# Reading a minibinder interface, edit by edit

The target is a ribosomal RNA adenine methylase transferase N-terminal domain-containing protein: MSGAAGPWGWHQLDRRWCRRLVEQADIRPGELVLDVGAGTGAITSELVDAGARVVAVELHARRAATLRNRFAGRPVKVVQADASALRLPGRPFKVVANPPFAISTALLRQLTNPRSHLEQAALVLPAWAAVRWAAGRGVGGIASRSRFTIELGSRVPARGFRPAPPEAARLLLIRRSGPTPRRAPRSG

The starting design is a 93-residue minibinder: DDDDDDSSTYRSQKRKFFAMMLKYFDDLLENGWTDEDIDRVAMIVMFANEETYEKLREALSRLSEMAKAGASNDEILEVFMEFIKELLEENQQ

This is the structural model for those sequences.
């Protein structure tokens, strides 16, 4: 691994672990689920098999094109976008993702903001980051704790990825526990 | 702990670094570091090349010697923040 590698953290989660992640997310048929940093579509594939309608978010044009081809005719919409500025659905949704670590703080800020319709998220993150955020360190102390429960989930060993990351990962589990925001018209 | 080779030792140094990041997290924010700065530092250390690894080892050794010599948490924090600033400046490209 040379210093010229530059790119941060694109570690593909093994198929077995993708399946476990999706099972823990309790996906029901017809639910809207975002796969942020979809990569090759490993998590998206398991979400589709579980009956979800998937929005697969991918920054890189080549990867987005490959995803569109792979999931042609399937309930998958591929969005080429920077996940740090992603526009979230205005209706209930879940997130199941192994996102790029570099955008994870911005993603969490978006997912937990007061206008978010997030119902549940299962994020695969470096163990340090998952521990930090579950402890309320950063993202405004996860100021959304009145709206969300945030817990550590399962450990994913480094060998569960290709290429293996420099440390094990953990799931960060986010569940709505407060009222869902309304699309209220502006009051007069 | 498994310190059988350079890989083992490097992993140990990363763990020490991340333990310090958690210990001083609120202090870092109070001193003007953003969540994004902290994420960038974490990435640099997680994927450290050989040059960065040597700097990490030297910085942690210095911090350890300061602690043994009775340096206050504020003194240790200041040196830690100087190191983090150096990492960010050297890896801005």
């Amino acid at each position: 691994m040379s210093g010229a590698a530059g790119p941060w953290g694109w570690h593909q989660l093994d198929r077995r672990w993708c399946r476990r992640l999706v099972e823990q997310a309790d996906i029901r048929p017809g639910e809207l689920v975002l796969d942020v940093g979809a990569g090759t579509g490993a998590i998206t594939s398991e979400l589709v098999d579980a009956g979800a309608r998937v929005v697969a978010v991918e920054l890189h044009a080549r990867r987005a094109a490959t995803l569109r081809n792979r999931f042609a005719g399937r309930p998958v919409k591929v969005v080429q976008a920077d996940a740090s500025a992603l526009r979230l659905p205005g209706r209930p949704f879940k997130v199941v993702a192994n996102p790029p670590f570099a955008i994870s703080t911005a993603l969490l800020r978006q997912l937990t903001n007061p206008r978010s319709h997030l119902e549940q998220a299962a994020l695969v993150l470096p163990a340090w980051a998952a521990v930090r955020w579950a402890a309320g360190r950063g993202v405004g102390g996860i100021a959304s704790r009145s709206r969300f429960t945030i817990e550590l989930g399962s450990r994913v060993p480094a060998r569960g990825f290709r290429p293996a990351p420099p440390e094990a990962a953990r799931l960060l589990l986010i569940r709505r526990s407060g009222p869902t925001p309304r699309r209220a018209p502006r009051s007069g | 702990d498994d310190d059988d080779d350079d890989s083992s030792t490097y992993r140990s140094q990363k763990r020490k670094f991340f333990a310090m990041m958690l210990k001083y997290f609120d202090d870092l924010l109070e001193n003007g570091w953003t969540d994004e700065d902290i994420d960038r530092v974490a990435m640099i250390v997680m994927f450290a090349n050989e040059e960065t690894y040597e700097k990490l080892r030297e910085a942690l050794s210095r911090l350890s010697e300061m602690a043994k010599a009775g340096a206050s948490n504020d003194e240790i924090l200041e040196v830690f923040m100087e190191f983090i600033k150096e990492l960010l400046e050297e890896n801005q490209q």

All structures and binding changes here are computed predictions, unconfirmed by measurement.

Two binder helices cover the site. Helix 1 lays Phe18, Met21 and Leu22 against the target's Trp128. Helix 2 offers acidic side chains to the target's Arg109 and Arg132, then hydrophobic ones to its Phe101, Pro126, Trp8 and Pro166. Each variant edits the running best binder, initially the starting design.

## 1. Leu22Ile and Asp39Gln

Leu22 touches the target's Trp128 and Arg132; Asp39 meets its Phe101, hydrogen-bonds to Thr105 and pairs with Arg132. Should we prioritize this variant?

Result: No; predicted binding falls sharply. No reliable pose emerges, so losing the salt bridge is only a possible cause.

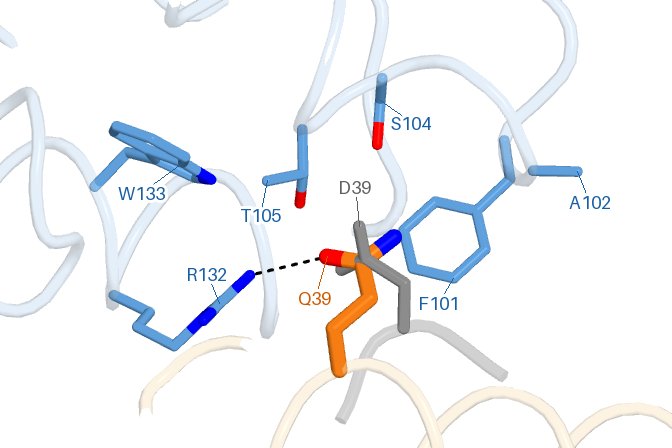
Asp39Gln near the target's Phe101, Thr105 and Arg132, with the old side chain gray, the new orange and target residues blue. Here and below, any dashes link polar atoms that lie close in one sampled model; the description keeps to bonds found in a majority of the models.

## 2. Phe47Tyr and Phe83Leu

Phe47, on helix 2, rests against the target's Trp8 and Pro166; Phe83, on helix 4, has no lasting target contact. Is binding up, down or flat?

Result: Up, in the prediction, and both edits carry forward. Tyr47 keeps the target's Pro166 and hydrogen-bonds to its His11. The added hydroxyl plausibly helps, though Phe83Leu may contribute.

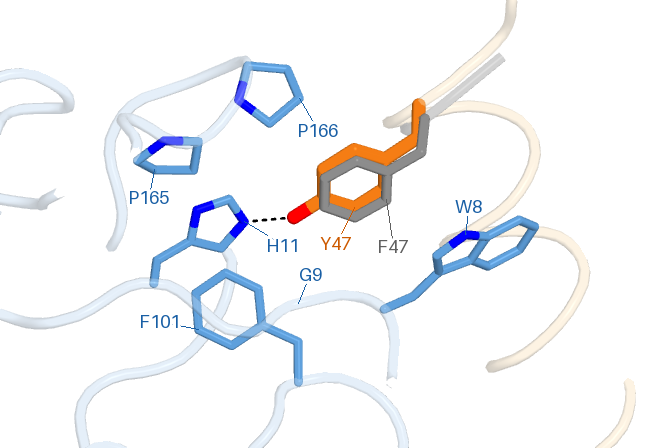
Phe47Tyr near the target's Trp8, His11 and Pro166.

## 3. Phe25Asp, Asp39Gln and Ala42Gly

Phe25, on helix 1, lies against the target's Arg132, Arg137 and Gly138. On helix 2, Asp39 hydrogen-bonds to target Thr105, and Ala42 touches target Trp128. Would we expect weaker binding?

Result: No, better binding is expected, and all three edits carry forward. Asp25 forms a salt bridge with target Arg132, Gln39 meets the target's Phe101, Trp128 and Trp133, and Gly42 only grazes Trp128. An acid seems suited to the arginines, but no edit earns the credit alone.

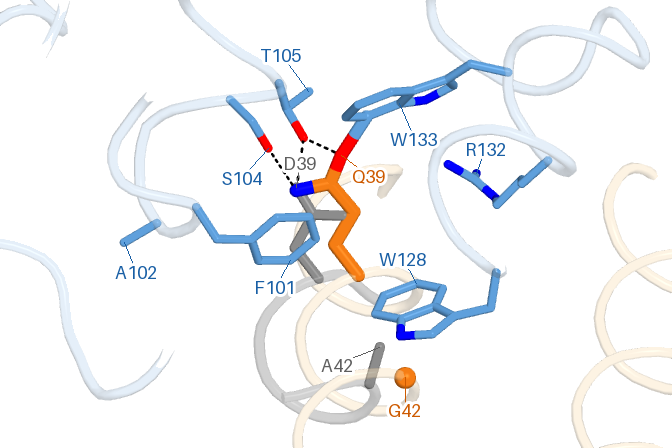
Asp39Gln and Ala42Gly near the target's Phe101, Thr105 and Trp128.

## 4. Met21Leu and Asp25Ser

Met21 rests on the target's Trp128, and Asp25 pairs with its Arg132. Which binds more tightly, variant or running best?

Result: Neither; they look about equivalent in the prediction, so the running best stays. Leu21 still touches Trp128, and Ser25 hydrogen-bonds to Arg132, perhaps compensating for the lost salt bridge.

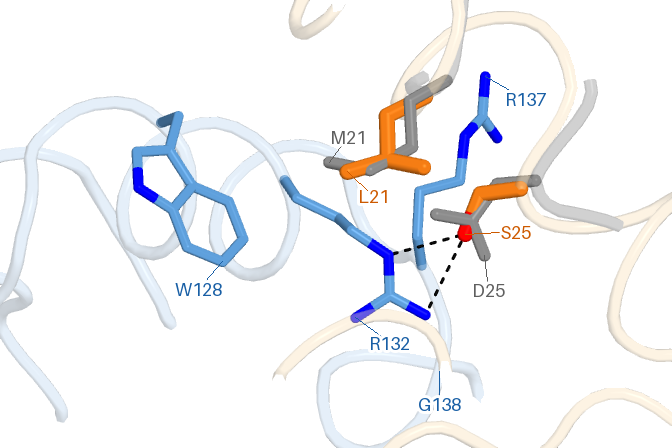
Met21Leu and Asp25Ser near the target's Trp128, Arg132 and Arg137.

## 5. Lys14Arg, Ile38Thr and Gly42Leu

Lys14, on helix 1, pairs with the target's Glu167. On helix 2, Ile38 touches target Arg132 and Gly42 grazes target Trp128. Good idea or bad?

Result: Bad for predicted binding, which drops. Arg14 trades its salt bridge for a hydrogen bond to the target's Pro166 backbone, and Thr38 still touches Arg132. Leu42 reaches Trp128 while the binder's Met21 loses it, so added bulk may disturb the fit, though the other edits could also cost.

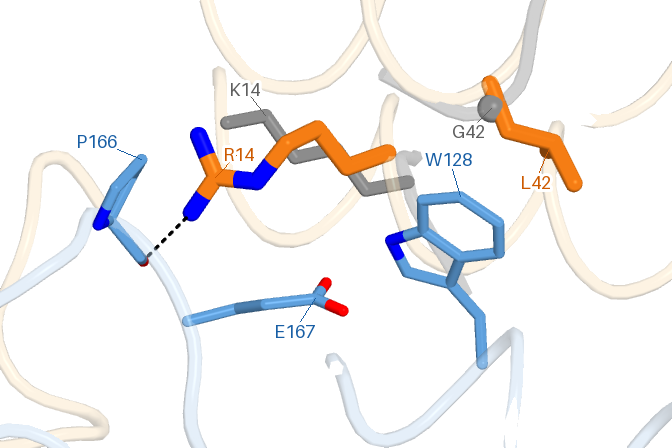
Lys14Arg and Gly42Leu near the target's Trp128, Pro166 and Glu167.

## 6. Leu22Val, Ile38Ala and Met46Leu

Leu22 now touches target Arg137, and Ile38 target Arg132. Met46, on helix 2, spans the target's Trp8, Pro126, Trp128, Pro166 and Glu167. Does this variant deserve priority?

Result: No; modelled binding falls steeply. Val22 meets the target's Val131 and Arg132, and Ala38 keeps Arg132, but Leu46 loses Pro126 and Trp128. Three shorter side chains probably fill the interface less well.

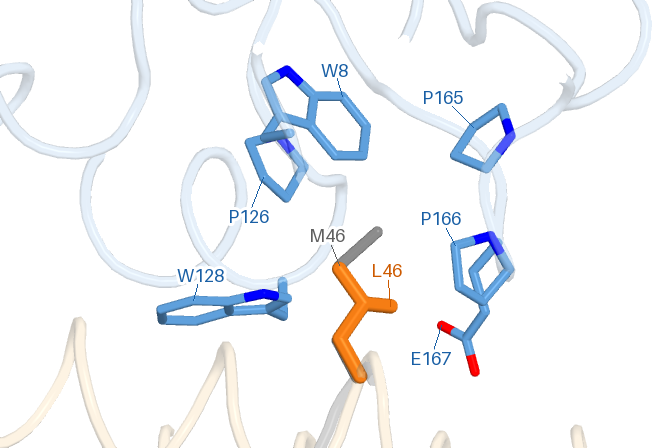
Met46Leu near the target's Pro126, Trp128 and Pro166.

## 7. Lys14Gly, Leu22Met and Asp25Ser

Lys14 and Asp25 form salt bridges with the target's Glu167 and Arg132 respectively, and Leu22 touches its Arg137. Up, down or flat?

Result: Far down, as computed. Met22 touches both arginines and Ser25 hydrogen-bonds to Arg132, while Gly14 loses hold of the target. Since variant 4 tolerates Ser25, suspicion leans toward glycine, which removes a charge pair and can loosen a helix.

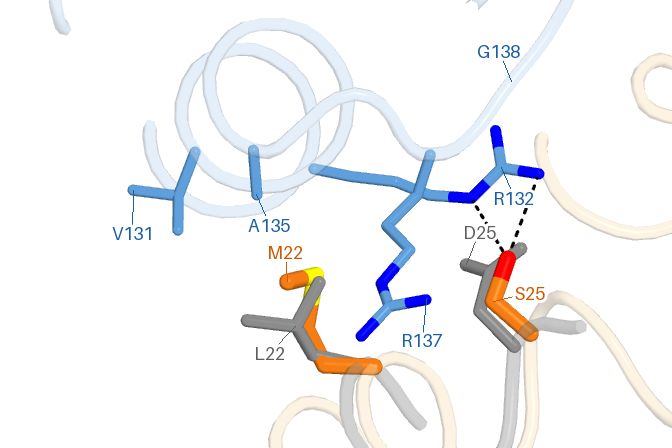
Leu22Met and Asp25Ser near the target's Arg132 and Arg137.

## 8. Leu22Ile, Asp35Tyr and Glu36Tyr

Leu22 touches target Arg137. On helix 2, Asp35 pairs with the target's Arg132 and hydrogen-bonds to its Val139 backbone, while Glu36 pairs with its Arg109. Should we anticipate weaker binding?

Result: Yes, much weaker binding is predicted. Ile22 shifts to the target's Val131 and Arg132. Tyr35 rests on its Gly138 and Val139, and Tyr36 on its Thr105, Ala106 and Arg109. Both salt bridges vanish, and aromatic packing seems a poor substitute beside these arginines.

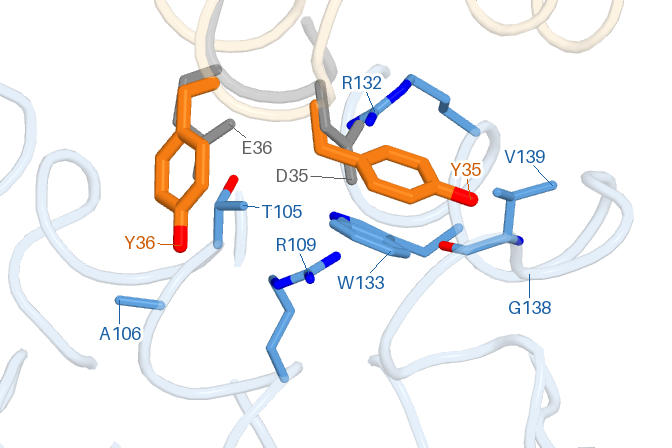
Asp35Tyr and Glu36Tyr near the target's Arg109, Arg132 and Val139.

## 9. Leu22Phe and Ile38His

Leu22 and Ile38 lie against the target's Arg137 and Arg132 respectively. Which holds the target more tightly, variant or running best?

Result: The running best, by a wide predicted margin. The variant cannot be placed with confidence, so contacts offer no explanation. Two rigid rings may crowd the space.

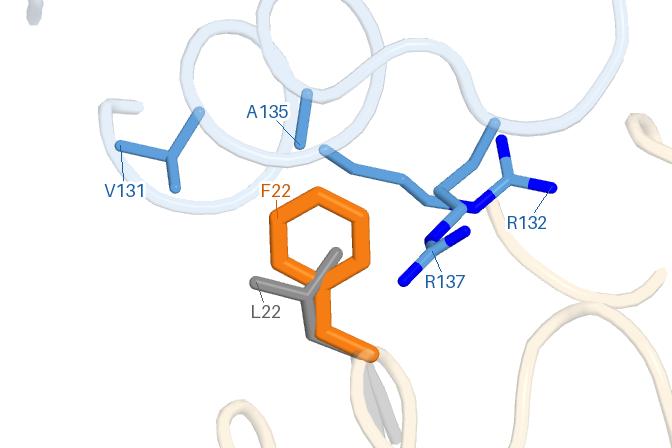
Leu22Phe, laid onto the earlier design's pose, near the target's Val131, Arg132 and Arg137.

## 10. Tyr24Leu and Gln39Asp

Tyr24, on helix 1, has no persistent target contact; Gln39 touches the target's Phe101, Trp128 and Trp133. A good move or a bad one?

Result: Good; predicted affinity rises, and both edits carry forward. The restored Asp39 hydrogen-bonds to target Thr105 and touches Trp128. A short acid may suit this arginine-rich neighborhood, though Leu24, still off the interface, could help indirectly.

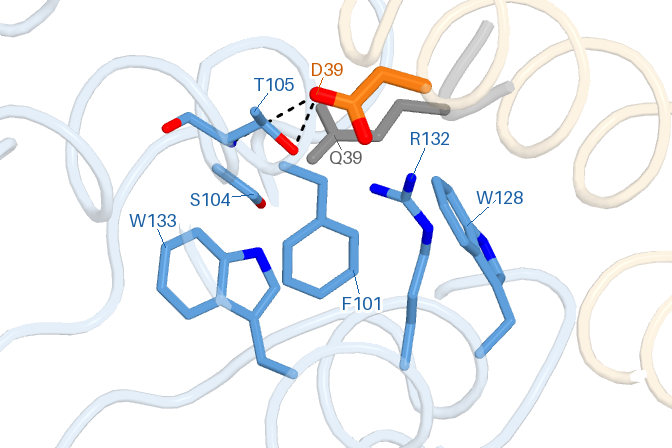
Gln39Asp near the target's Phe101, Thr105 and Trp128.

## 11. Leu22Ile and Asn91His

Leu22 now touches the target's Arg132 and Arg137; Asn91, on helix 4, has no regular target partner. Is this one to prioritize?

Result: Not particularly; predicted binding is about unchanged, and the running best stays. Ile22 meets the target's Val131 and Arg132 and makes a backbone hydrogen bond with Arg137, while His91 stays unengaged. Isoleucine appears tolerable, which points toward its companion edits in variants 1 and 8.

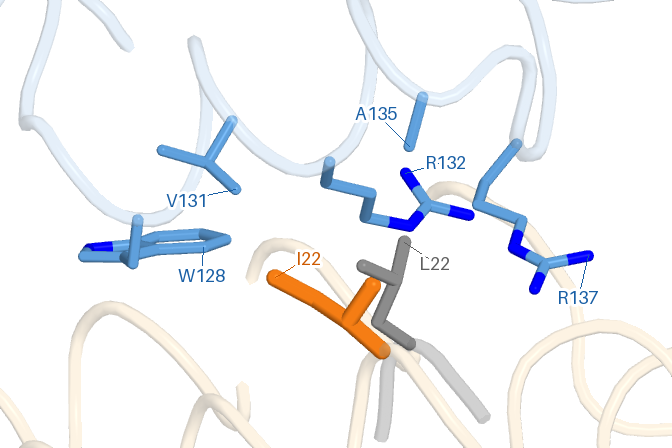
Leu22Ile near the target's Val131, Arg132 and Arg137.

## 12. Asp39Gln and Leu77Ala

Asp39 engages the target's Thr105 and Trp128; Leu77, on helix 4, sits outside the interface. Does binding rise, fall or hold?

Result: It falls in the prediction, although Gln39 touches the target's Phe101 and hydrogen-bonds to its Ser104, Thr105 and Ala102 backbone. Extra hydrogen bonds guarantee nothing: the lost charge may matter more, or Ala77 may weaken the binder's own packing.

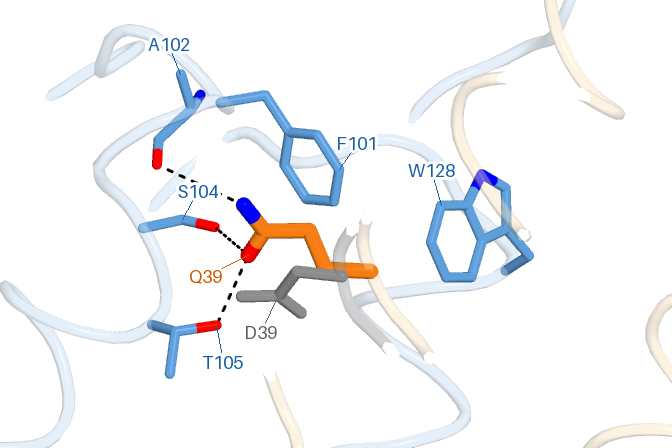
Asp39Gln near the target's Ala102, Ser104 and Thr105.

## 13. Leu22Ile and Asp26Pro

On helix 1, Leu22 touches the target's Arg132 and Arg137, and Asp26 forms a salt bridge with the latter. Would we expect this variant to bind less well?

Result: Yes, far weaker binding is expected. Ile22 again meets the target's Val131 and Arg132, while Pro26 scarcely reaches Arg137. Given variant 11, proline is the likelier cause, since it removes the charge and can distort a helix.

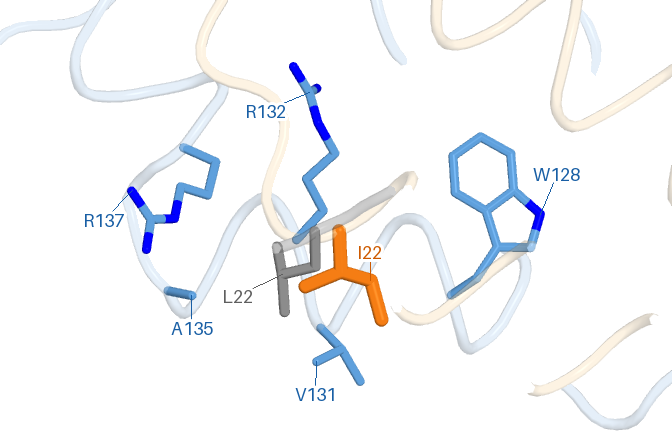
Leu22Ile beside the target's Val131, Arg132 and Arg137.

## 14. Asp39Asn and Tyr47Phe

Asp39 hydrogen-bonds to target Thr105. Tyr47 touches the target's Trp8 and Pro166 and hydrogen-bonds to its His11 and Gly9 backbone. Which is tighter, variant or running best?

Result: The running best is predicted to be much tighter. Asn39 keeps a bond to Thr105 but carries no charge, and Phe47 retains only Pro166. The missing hydroxyl and the missing charge may both matter.

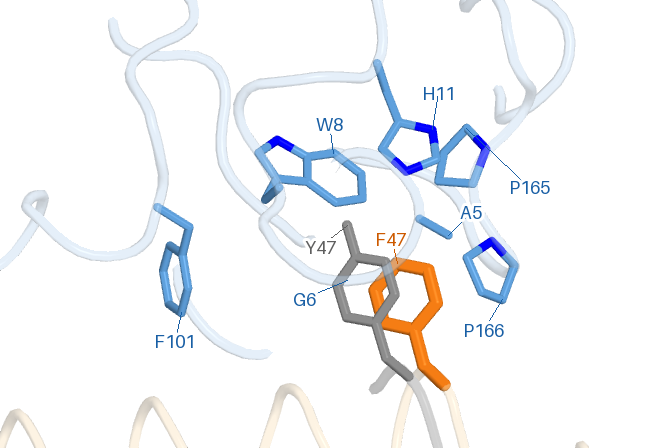
Tyr47Phe near the target's Trp8, His11 and Pro166.

## 15. Asp2Asn, Leu22His and Asp26Ser

Asp2, in a loop, brushes target Arg159. Leu22 touches the target's Arg132 and Arg137, and Asp26 pairs with Arg137. Good or bad for binding?

Result: Neither, really; computed binding holds about steady, and the running best stays. Asn2 has no stable partner, His22 skims the target's Val131, Ala135 and Arg137, and Ser26 hardly reaches Arg137. That salt bridge looks dispensable, suggesting backbone distortion as the trouble in variant 13.

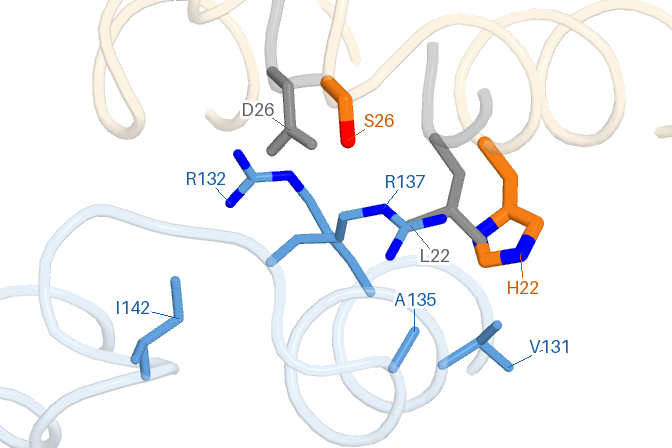
Leu22His and Asp26Ser near the target's Val131, Ala135 and Arg137.

## What does this target want?

The overall best is variant 10, predicted to bind far better than the start. It carries Tyr24Leu, Phe25Asp, Ala42Gly, Phe47Tyr and Phe83Leu.

Its sequence is: DDDDDDSSTYRSQKRKFFAMMLKLDDDLLENGWTDEDIDRVGMIVMYANEETYEKLREALSRLSEMAKAGASNDEILEVFMELIKELLEENQQ

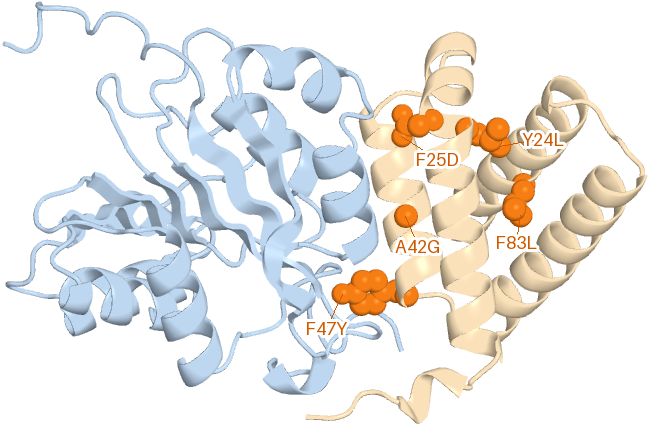
The final complex, with the target pale blue, the binder pale orange and side chains differing from the start as orange spheres.

Because every variant combines edits, preferences at single positions remain inferences. The predictions favor acids at binder positions 35 and 36, facing the target's Arg109 and Arg132, and aspartate at 39 beside its Thr105. They favor a small polar residue at 25, aspartate or serine, and tyrosine at 47, which can hydrogen-bond to the target's His11 and Gly9.

The favored design also keeps Phe18 and Met21 against target Trp128, with flexible Met43 and Met46 over target Phe101. It retains Lys14 and Ile38 and stays small at 42. Position 22 appears to accept isoleucine or histidine, and 26 serine.

The predictions argue against proline at 26, glycine at 14, bulk at 42, tyrosines replacing the acids at 35 and 36, rings at both 22 and 38, and shortening 22, 38 and 46 together.